The target was a putative exodeoxyribonuclease 8 PDDEXK-like domain-containing protein from Lactobacillaceae.

Target sequence: MAKRYMSNSVYQYFLKCEANALFNLENPSIDEEPATPLLVGNYVHSYFESVESHESFVNKYSQFKNSSGKVKDLIHTKKGLRSDFQTAENMIKRLDDDDLFQYFYNDEDCEKESIVTGNMFGVPWKGKIDSLNVQKGYFCDIKTVDDLNKKHWSVDDHQWVSFFKDRHYATQMGMYKKMLQGMYHKPFSCYVFAVDKTQGNGLAAIEVPFEDMTEAVTSVEEHLPRVVQVEKHEAEPTRCEHCEYCKSTRQLTGFITDPEELIY

Starting nanobody, numbered sequentially along its chain: QVKLQESGGGLVQPGGSLRLSCASSVPISSFSAMGWYRQAPGKQRELVAGIIRSGYIEYADSVKGRFTISRDDAKNTVFLQMNSLTTEDTAVYYCNARNVRRGKRYQYWGQGTQVTVSS

Co-folded model of the target and the binder:
Amino acid sequence: MAKRYMSNSVYQYFLKCEANALFNLENPSIDEEPATPLLVGNYVHSYFESVESHESFVNKYSQFKNSSGKVKDLIHTKKGLRSDFQTAENMIKRLDDDDLFQYFYNDEDCEKESIVTGNMFGVPWKGKIDSLNVQKGYFCDIKTVDDLNKKHWSVDDHQWVSFFKDRHYATQMGMYKKMLQGMYHKPFSCYVFAVDKTQGNGLAAIEVPFEDMTEAVTSVEEHLPRVVQVEKHEAEPTRCEHCEYCKSTRQLTGFITDPEELIY
Amino acid sequence: QVKLQESGGGLVQPGGSLRLSCASSVPISSFSAMGWYRQAPGKQRELVAGIIRSGYIEYADSVKGRFTISRDDAKNTVFLQMNSLTTEDTAVYYCNARNVRRGKRYQYWGQGTQVTVSS
């Protein structure tokens, strides 16, 4: 049987809504047009990977073919670069001009877009590291965000949190750190460089706390067995009842008597 | 035409101190980063301490708490204060200055200065 790899994104989808995650895993979108935020993020990542990678990215999405065979330019209009990608260019310039970012991200020993794998709690896991320095024992990740200073309500924590906690980045980084330590038998520091889409293109350099990553990895150990059970159809997937998949597939099973239950 | 000149090396007893200087022939503000490397006989050159133009400082784990890197832009000089020296610190110490950008890396090395720690 072909080996399946778990990834942070798939894991997070299962935690968010098992029904939606399982449906998407079993019904991948063929030739679906990627969401603009994903394209903007990848525009930035490919630039810092290499000239060749960036040219390949731009060429691919300037000539995108959908399932009907029609070709679209997702990067440009007739007048030039689409506004979302002009914002991407501004974010690139902010990072490219920053001495701290360049010092770590582009050290001579760094390898770009490195595949990392490991057997994590009995499950094959795979990730891709933006910039990896095995010799110096660190790795870097670029995050593009809407606004670095915006607070986000956390239902689970019952408090306002940063974009970093809201997106569970300590889980992604902690799993990468653990896999790297298994591969190379040495400690690794994690540096996240974030740039925002605001007019000023704010920057942040984050050394991810060891304790945050350790806690997040422990949470993966706790929840991963359930995710595997659902993935294998050994348990019925839970429905969040709030995502678009759950909304579009819900059957009415009875009447509610308090309409305020519709607010969450 | 960029020249880096180290000074301050020498022989010292264990537990002693030395201060290394690296004078630059051009303004050190023209480099995105500067640092000190060392190479012991039979070993590869390793980073000791780095300082970025913006002020960030890093140290190798083996020297944290004992060594201090600093810069003086007015004197075009970078310093390495080395305290609590051990025989494991014996090496040639090199000054490095560089600009690091995507696809463009310029770096310059000094000639090196010998540091010997022995009783």

All structures and binding outcomes described here were computed predictions, not measurements.

The first step made the change Y56M in CDR2, where the binder's Tyr56 lay against target Leu100 and Phe104. Once it was introduced, the predicted verdict for binding was impairment, and the starting design remained the reference. Met56 reached the same two residues, suggesting that a flexible chain suited this hydrophobic patch less well than an aromatic ring. Binder Arg101 also lost its bonds to target Asp96 and Asp99.

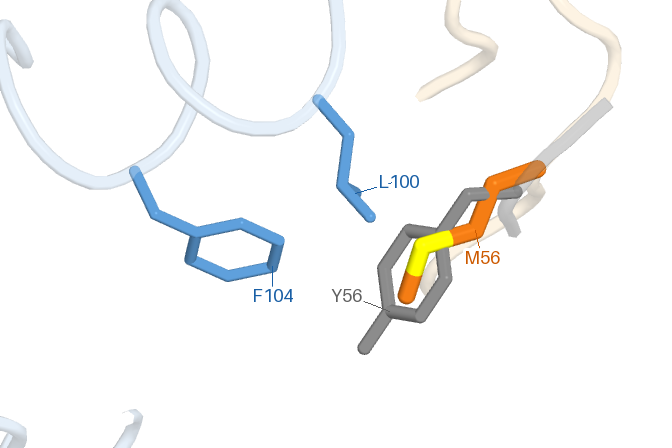
Y56M is shown with the old side chain in gray, the new one in orange, and target Leu100 and Phe104 in blue. The close-ups each come from a single predicted structure, whose polar contacts are dashed; the text follows the consensus of the predictions, so the two can differ.

The second step, S32G, removed a CDR1 side chain that rested on target Asp99. In silico, the change left affinity about the same, and it was not kept. Gly32 only grazed Asp99, so the serine probably contributed little. Binder Arg101 lost the same bonds as in the first step, making their loss an unlikely explanation for that earlier setback.

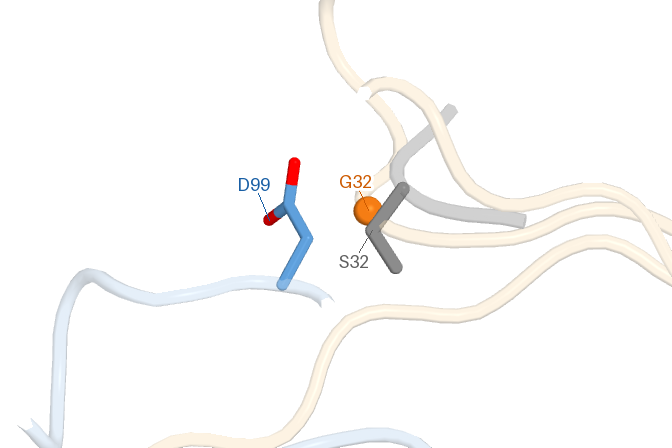
S32G is shown beside target Asp99.

The third step combined I52W, V100Y and R105I. Binder Ile52 had touched target Asp99, Leu100 and Tyr103, while binder Val100 met target Gln102 and Asn106. Binder Arg105 had hydrogen-bonded to the target's Asn106 backbone and leaned on its Glu108. Due to these changes, the modelled interaction was severely undermined. The variant could not be placed reliably. Two bulky rings may have crowded the interface, but no single change could be blamed.

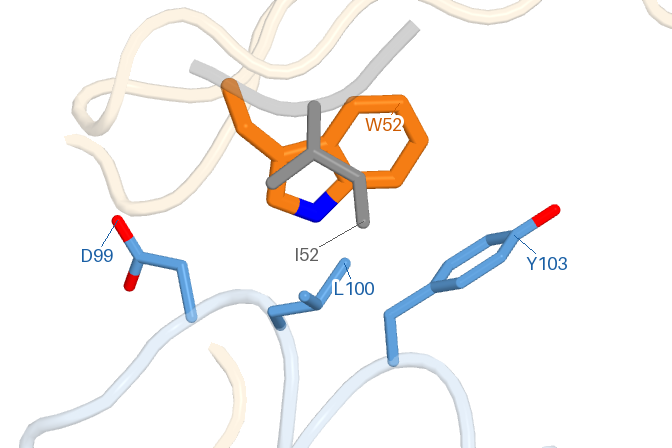
I52W is shown with target Asp99, Leu100 and Tyr103.

Next came R53L, replacing a CDR2 arginine that formed a salt bridge with target Asp99. There was reason to expect that this made binding weaker. Leu53 hardly reached the aspartate, and with no positive charge it presumably could not replace the lost attraction.

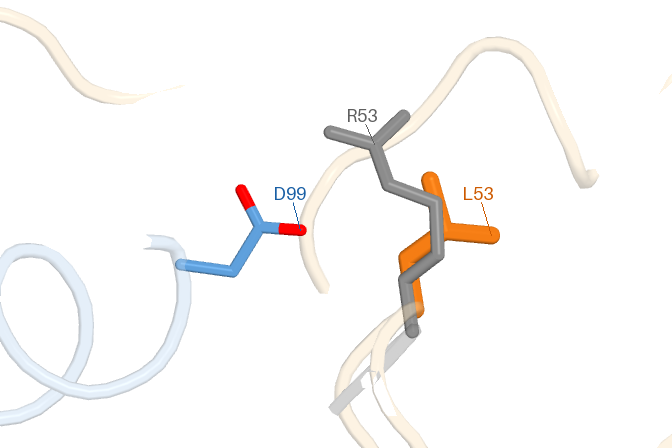
R53L is shown next to target Asp99.

The fifth step joined R53M, E58R and R102L. In the reference, binder Arg53 paired with target Asp99, while binder Glu58 and Arg102 lay against and hydrogen-bonded to target Tyr103 and Tyr47, respectively. With these changes, the nanobody was predicted to bind far less avidly. No dependable bound structure emerged. Disturbing three polar contacts together was a plausible cause, though their shares could not be separated.

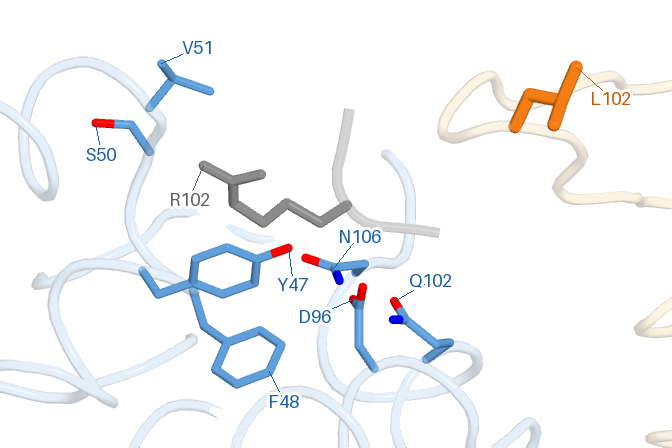
R102L is overlaid on the reference's pose, with target Tyr47, Phe48, Ser50, Val51, Asp96, Gln102 and Asn106.

The sixth step combined S32P, Y56F and G103I. Binder Ser32 had touched target Asp99, binder Tyr56 had covered target Leu100 and Phe104, and binder Gly103 had no consistent partner. When these were introduced, the computed verdict for binding was improvement, and this variant became the reference. Phe56 kept the ring's contacts without the hydroxyl, Pro32 merely brushed the aspartate, and Ile103 found no lasting contact. Phenylalanine may have suited the hydrophobic patch, but the contacts did not reveal which change helped.

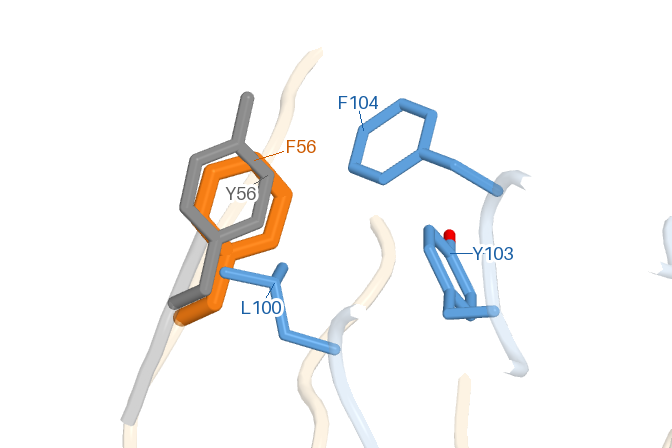
Y56F is shown with target Leu100, Tyr103 and Phe104.

The seventh step tried G50Y at a CDR2 glycine that only skimmed target Tyr103. In silico, the change lowered affinity. Tyr50 settled against Tyr103, and binder Arg105 gained contact with target Glu108. However, binder Ala33, Ile52 and Val100 lost their contacts with target Tyr103, Leu100 and Asn106, respectively. The added ring seemed to win its place by displacing existing packing.

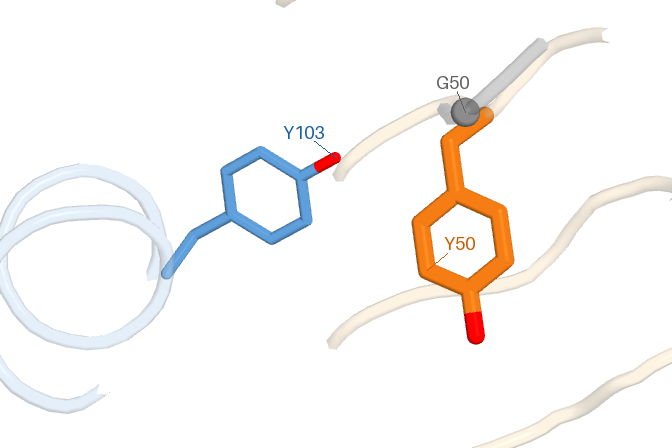
G50Y is shown beside target Tyr103.

The eighth step brought together P32F, V100E and R102H. Binder Pro32 had grazed target Asp99, binder Val100 had rested on target Gln102 and Asn106, and binder Arg102 had hydrogen-bonded to the target's Tyr47 backbone. Owing to these changes, the predicted interaction was greatly weakened. Phe32 spread over target Asp99, Gln102 and Tyr103, His102 met target Asp96, and Glu100 had no stable partner. Adding negative charge while removing an arginine probably suited this acidic surface poorly, although no change was tested alone.

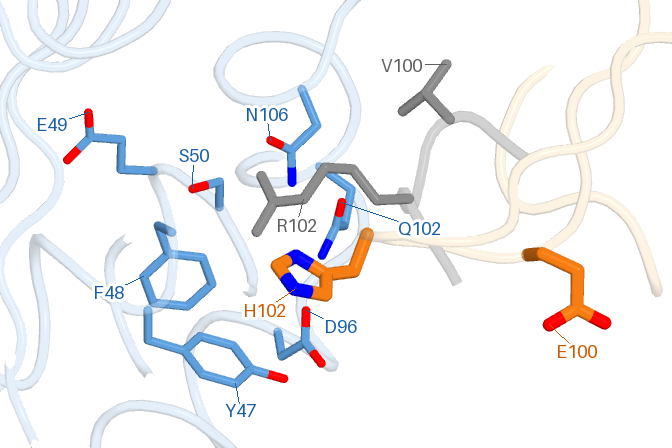
R102H and V100E are shown with target Tyr47, Phe48, Glu49, Ser50, Asp96, Gln102 and Asn106.

The ninth step, F56V, replaced the binder's ring over target Leu100 and Phe104. The prediction gave reason to expect weaker binding. Val56 still touched the leucine but no longer reached the phenylalanine. Taken with the methionine result, this suggested that the position needed the breadth of a ring as well as hydrophobicity.

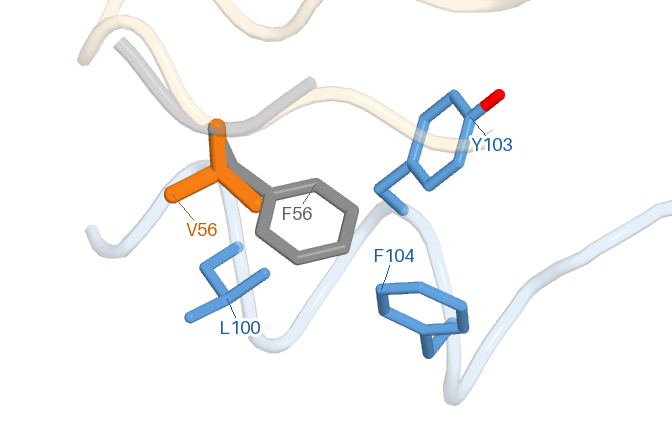
F56V is shown with target Leu100, Tyr103 and Phe104.

The tenth step paired I57A with E58D. Binder Ile57 had no regular contact, whereas binder Glu58 touched and hydrogen-bonded to target Tyr103. With this pair, the nanobody was expected to bind more avidly, and both changes entered the reference. Asp58 preserved those contacts and added target Phe104, while binder Leu47, in the framework, met target Lys136. The shorter acid may have allowed a closer fit, though Ala57, still without a partner, could have helped indirectly.

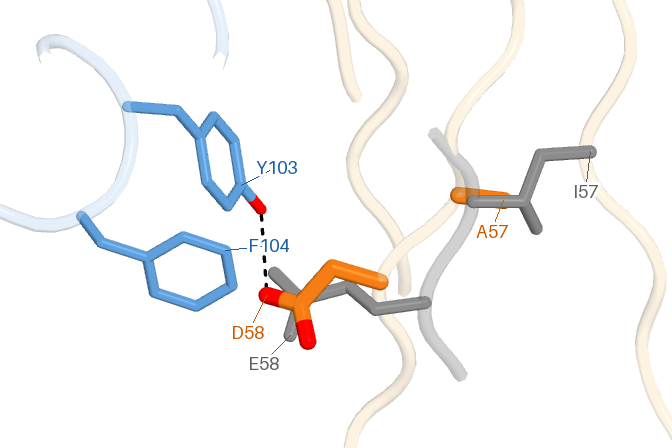
E58D and I57A are shown with target Tyr103 and Phe104.

The eleventh step made R53Y, at a binder arginine that now both lay against target Asp99 and formed a salt bridge with it. Once the tyrosine was in place, the predicted verdict for binding was severe impairment. Tyr53 scarcely touched the aspartate, and a hydrogen bond from binder Arg102 to the target's Tyr47 backbone did not compensate. As with leucine, the missing charge pair was the likely cause.

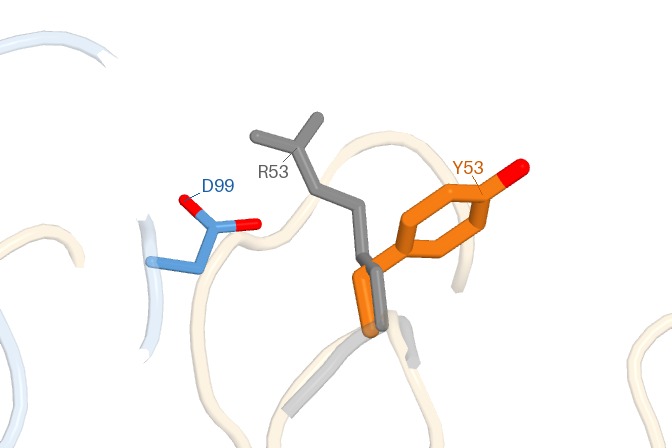
R53Y is shown beside target Asp99.

Then came I52N, at the binder isoleucine seated among target Asp99, Leu100 and Tyr103. In silico, affinity fell sharply. The bound arrangement was too uncertain to read, but a polar amide was probably a poor substitute for a branched hydrocarbon against the leucine and tyrosine.

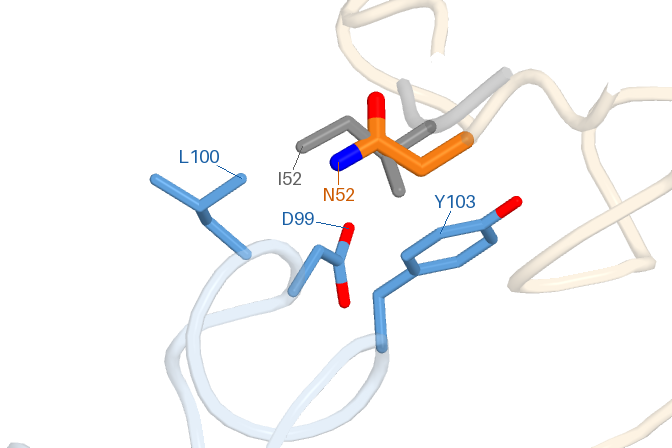
I52N is shown with target Asp99, Leu100 and Tyr103.

The thirteenth step, P32N, replaced the CDR1 proline that lightly touched target Asp99. Due to this change, the modelled interaction was reinforced, and the variant became the reference. Asn32 hydrogen-bonded to Asp99, which none of the other residues tried there had done, and this likely explained the gain. CDR3 contacts shifted too: binder Arg98 and Ile103 met target Tyr103 and Ser50, respectively, and binder Arg102 gained a backbone hydrogen bond with target Asp96, while binder Arg101 left target Gln102.

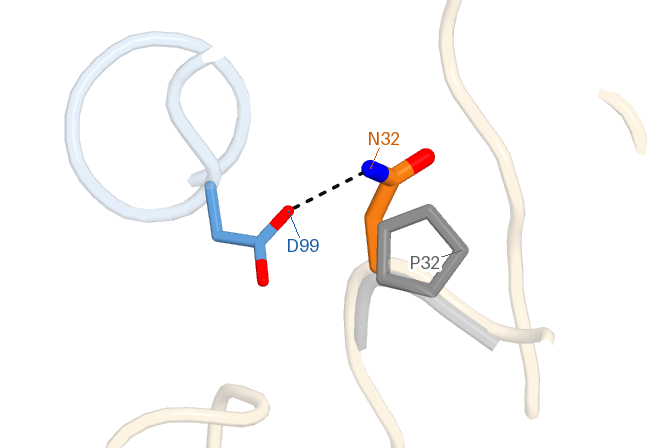
P32N is shown next to target Asp99.

The fourteenth step tried I52F, where the binder's isoleucine still touched target Asp99, Leu100 and Tyr103. There was reason to expect that this made binding much weaker, and the reference stood. No trustworthy placement was found. Since hydrophobic phenylalanine fared badly, as polar asparagine had, size and shape probably mattered here alongside hydrophobicity.

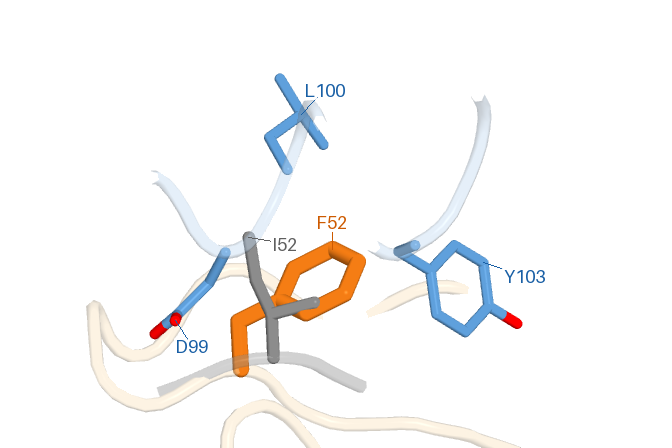
I52F is shown with target Asp99, Leu100 and Tyr103.

The best design came from the thirteenth step. It carried S32N, Y56F, I57A, E58D and G103I relative to the starting nanobody and was predicted to bind far better, with a confidently modelled interface.

Final sequence: QVKLQESGGGLVQPGGSLRLSCASSVPISSFNAMGWYRQAPGKQRELVAGIIRSGFADYADSVKGRFTISRDDAKNTVFLQMNSLTTEDTAVYYCNARNVRRIKRYQYWGQGTQVTVSS

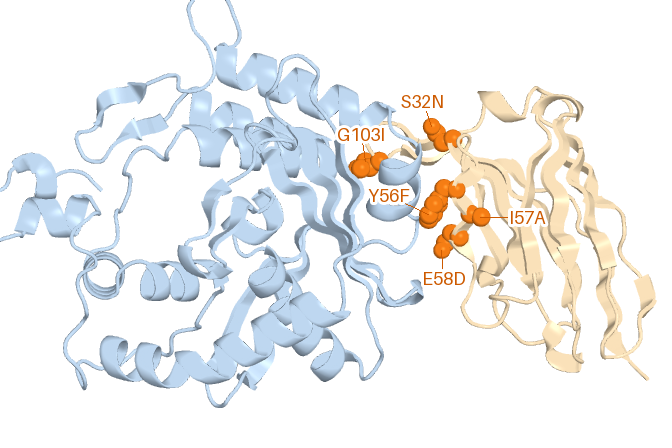
The whole final complex is shown with the target in pale blue, the binder in pale orange, and side chains that differ from the start as orange spheres.

Overall, the predictions favored a binder that covered the target's helical patch of Leu100, Tyr103 and Phe104 and complemented the acids around it. Over the patch, they preferred isoleucine at binder position 52, an aromatic ring at 56 and glycine over tyrosine at 50. An acid at binder position 58 bonded to target Tyr103, with aspartate favored alongside alanine at 57. Target Asp99 was best served by arginine at binder position 53 and a hydrogen-bonding asparagine at 32.

In CDR3, the favored design paired binder Arg98 with target Asp107 and binder Arg101 with target Asp96 and Asp97. It also kept the binder's Val100, Arg102 and Arg105, though these were only ever changed in combinations. The predictions disfavored an aromatic or polar replacement for binder Ile52, loss of the ring at 56, added bulk at 50, an uncharged residue at 53 and, more tentatively, making CDR3 less positive.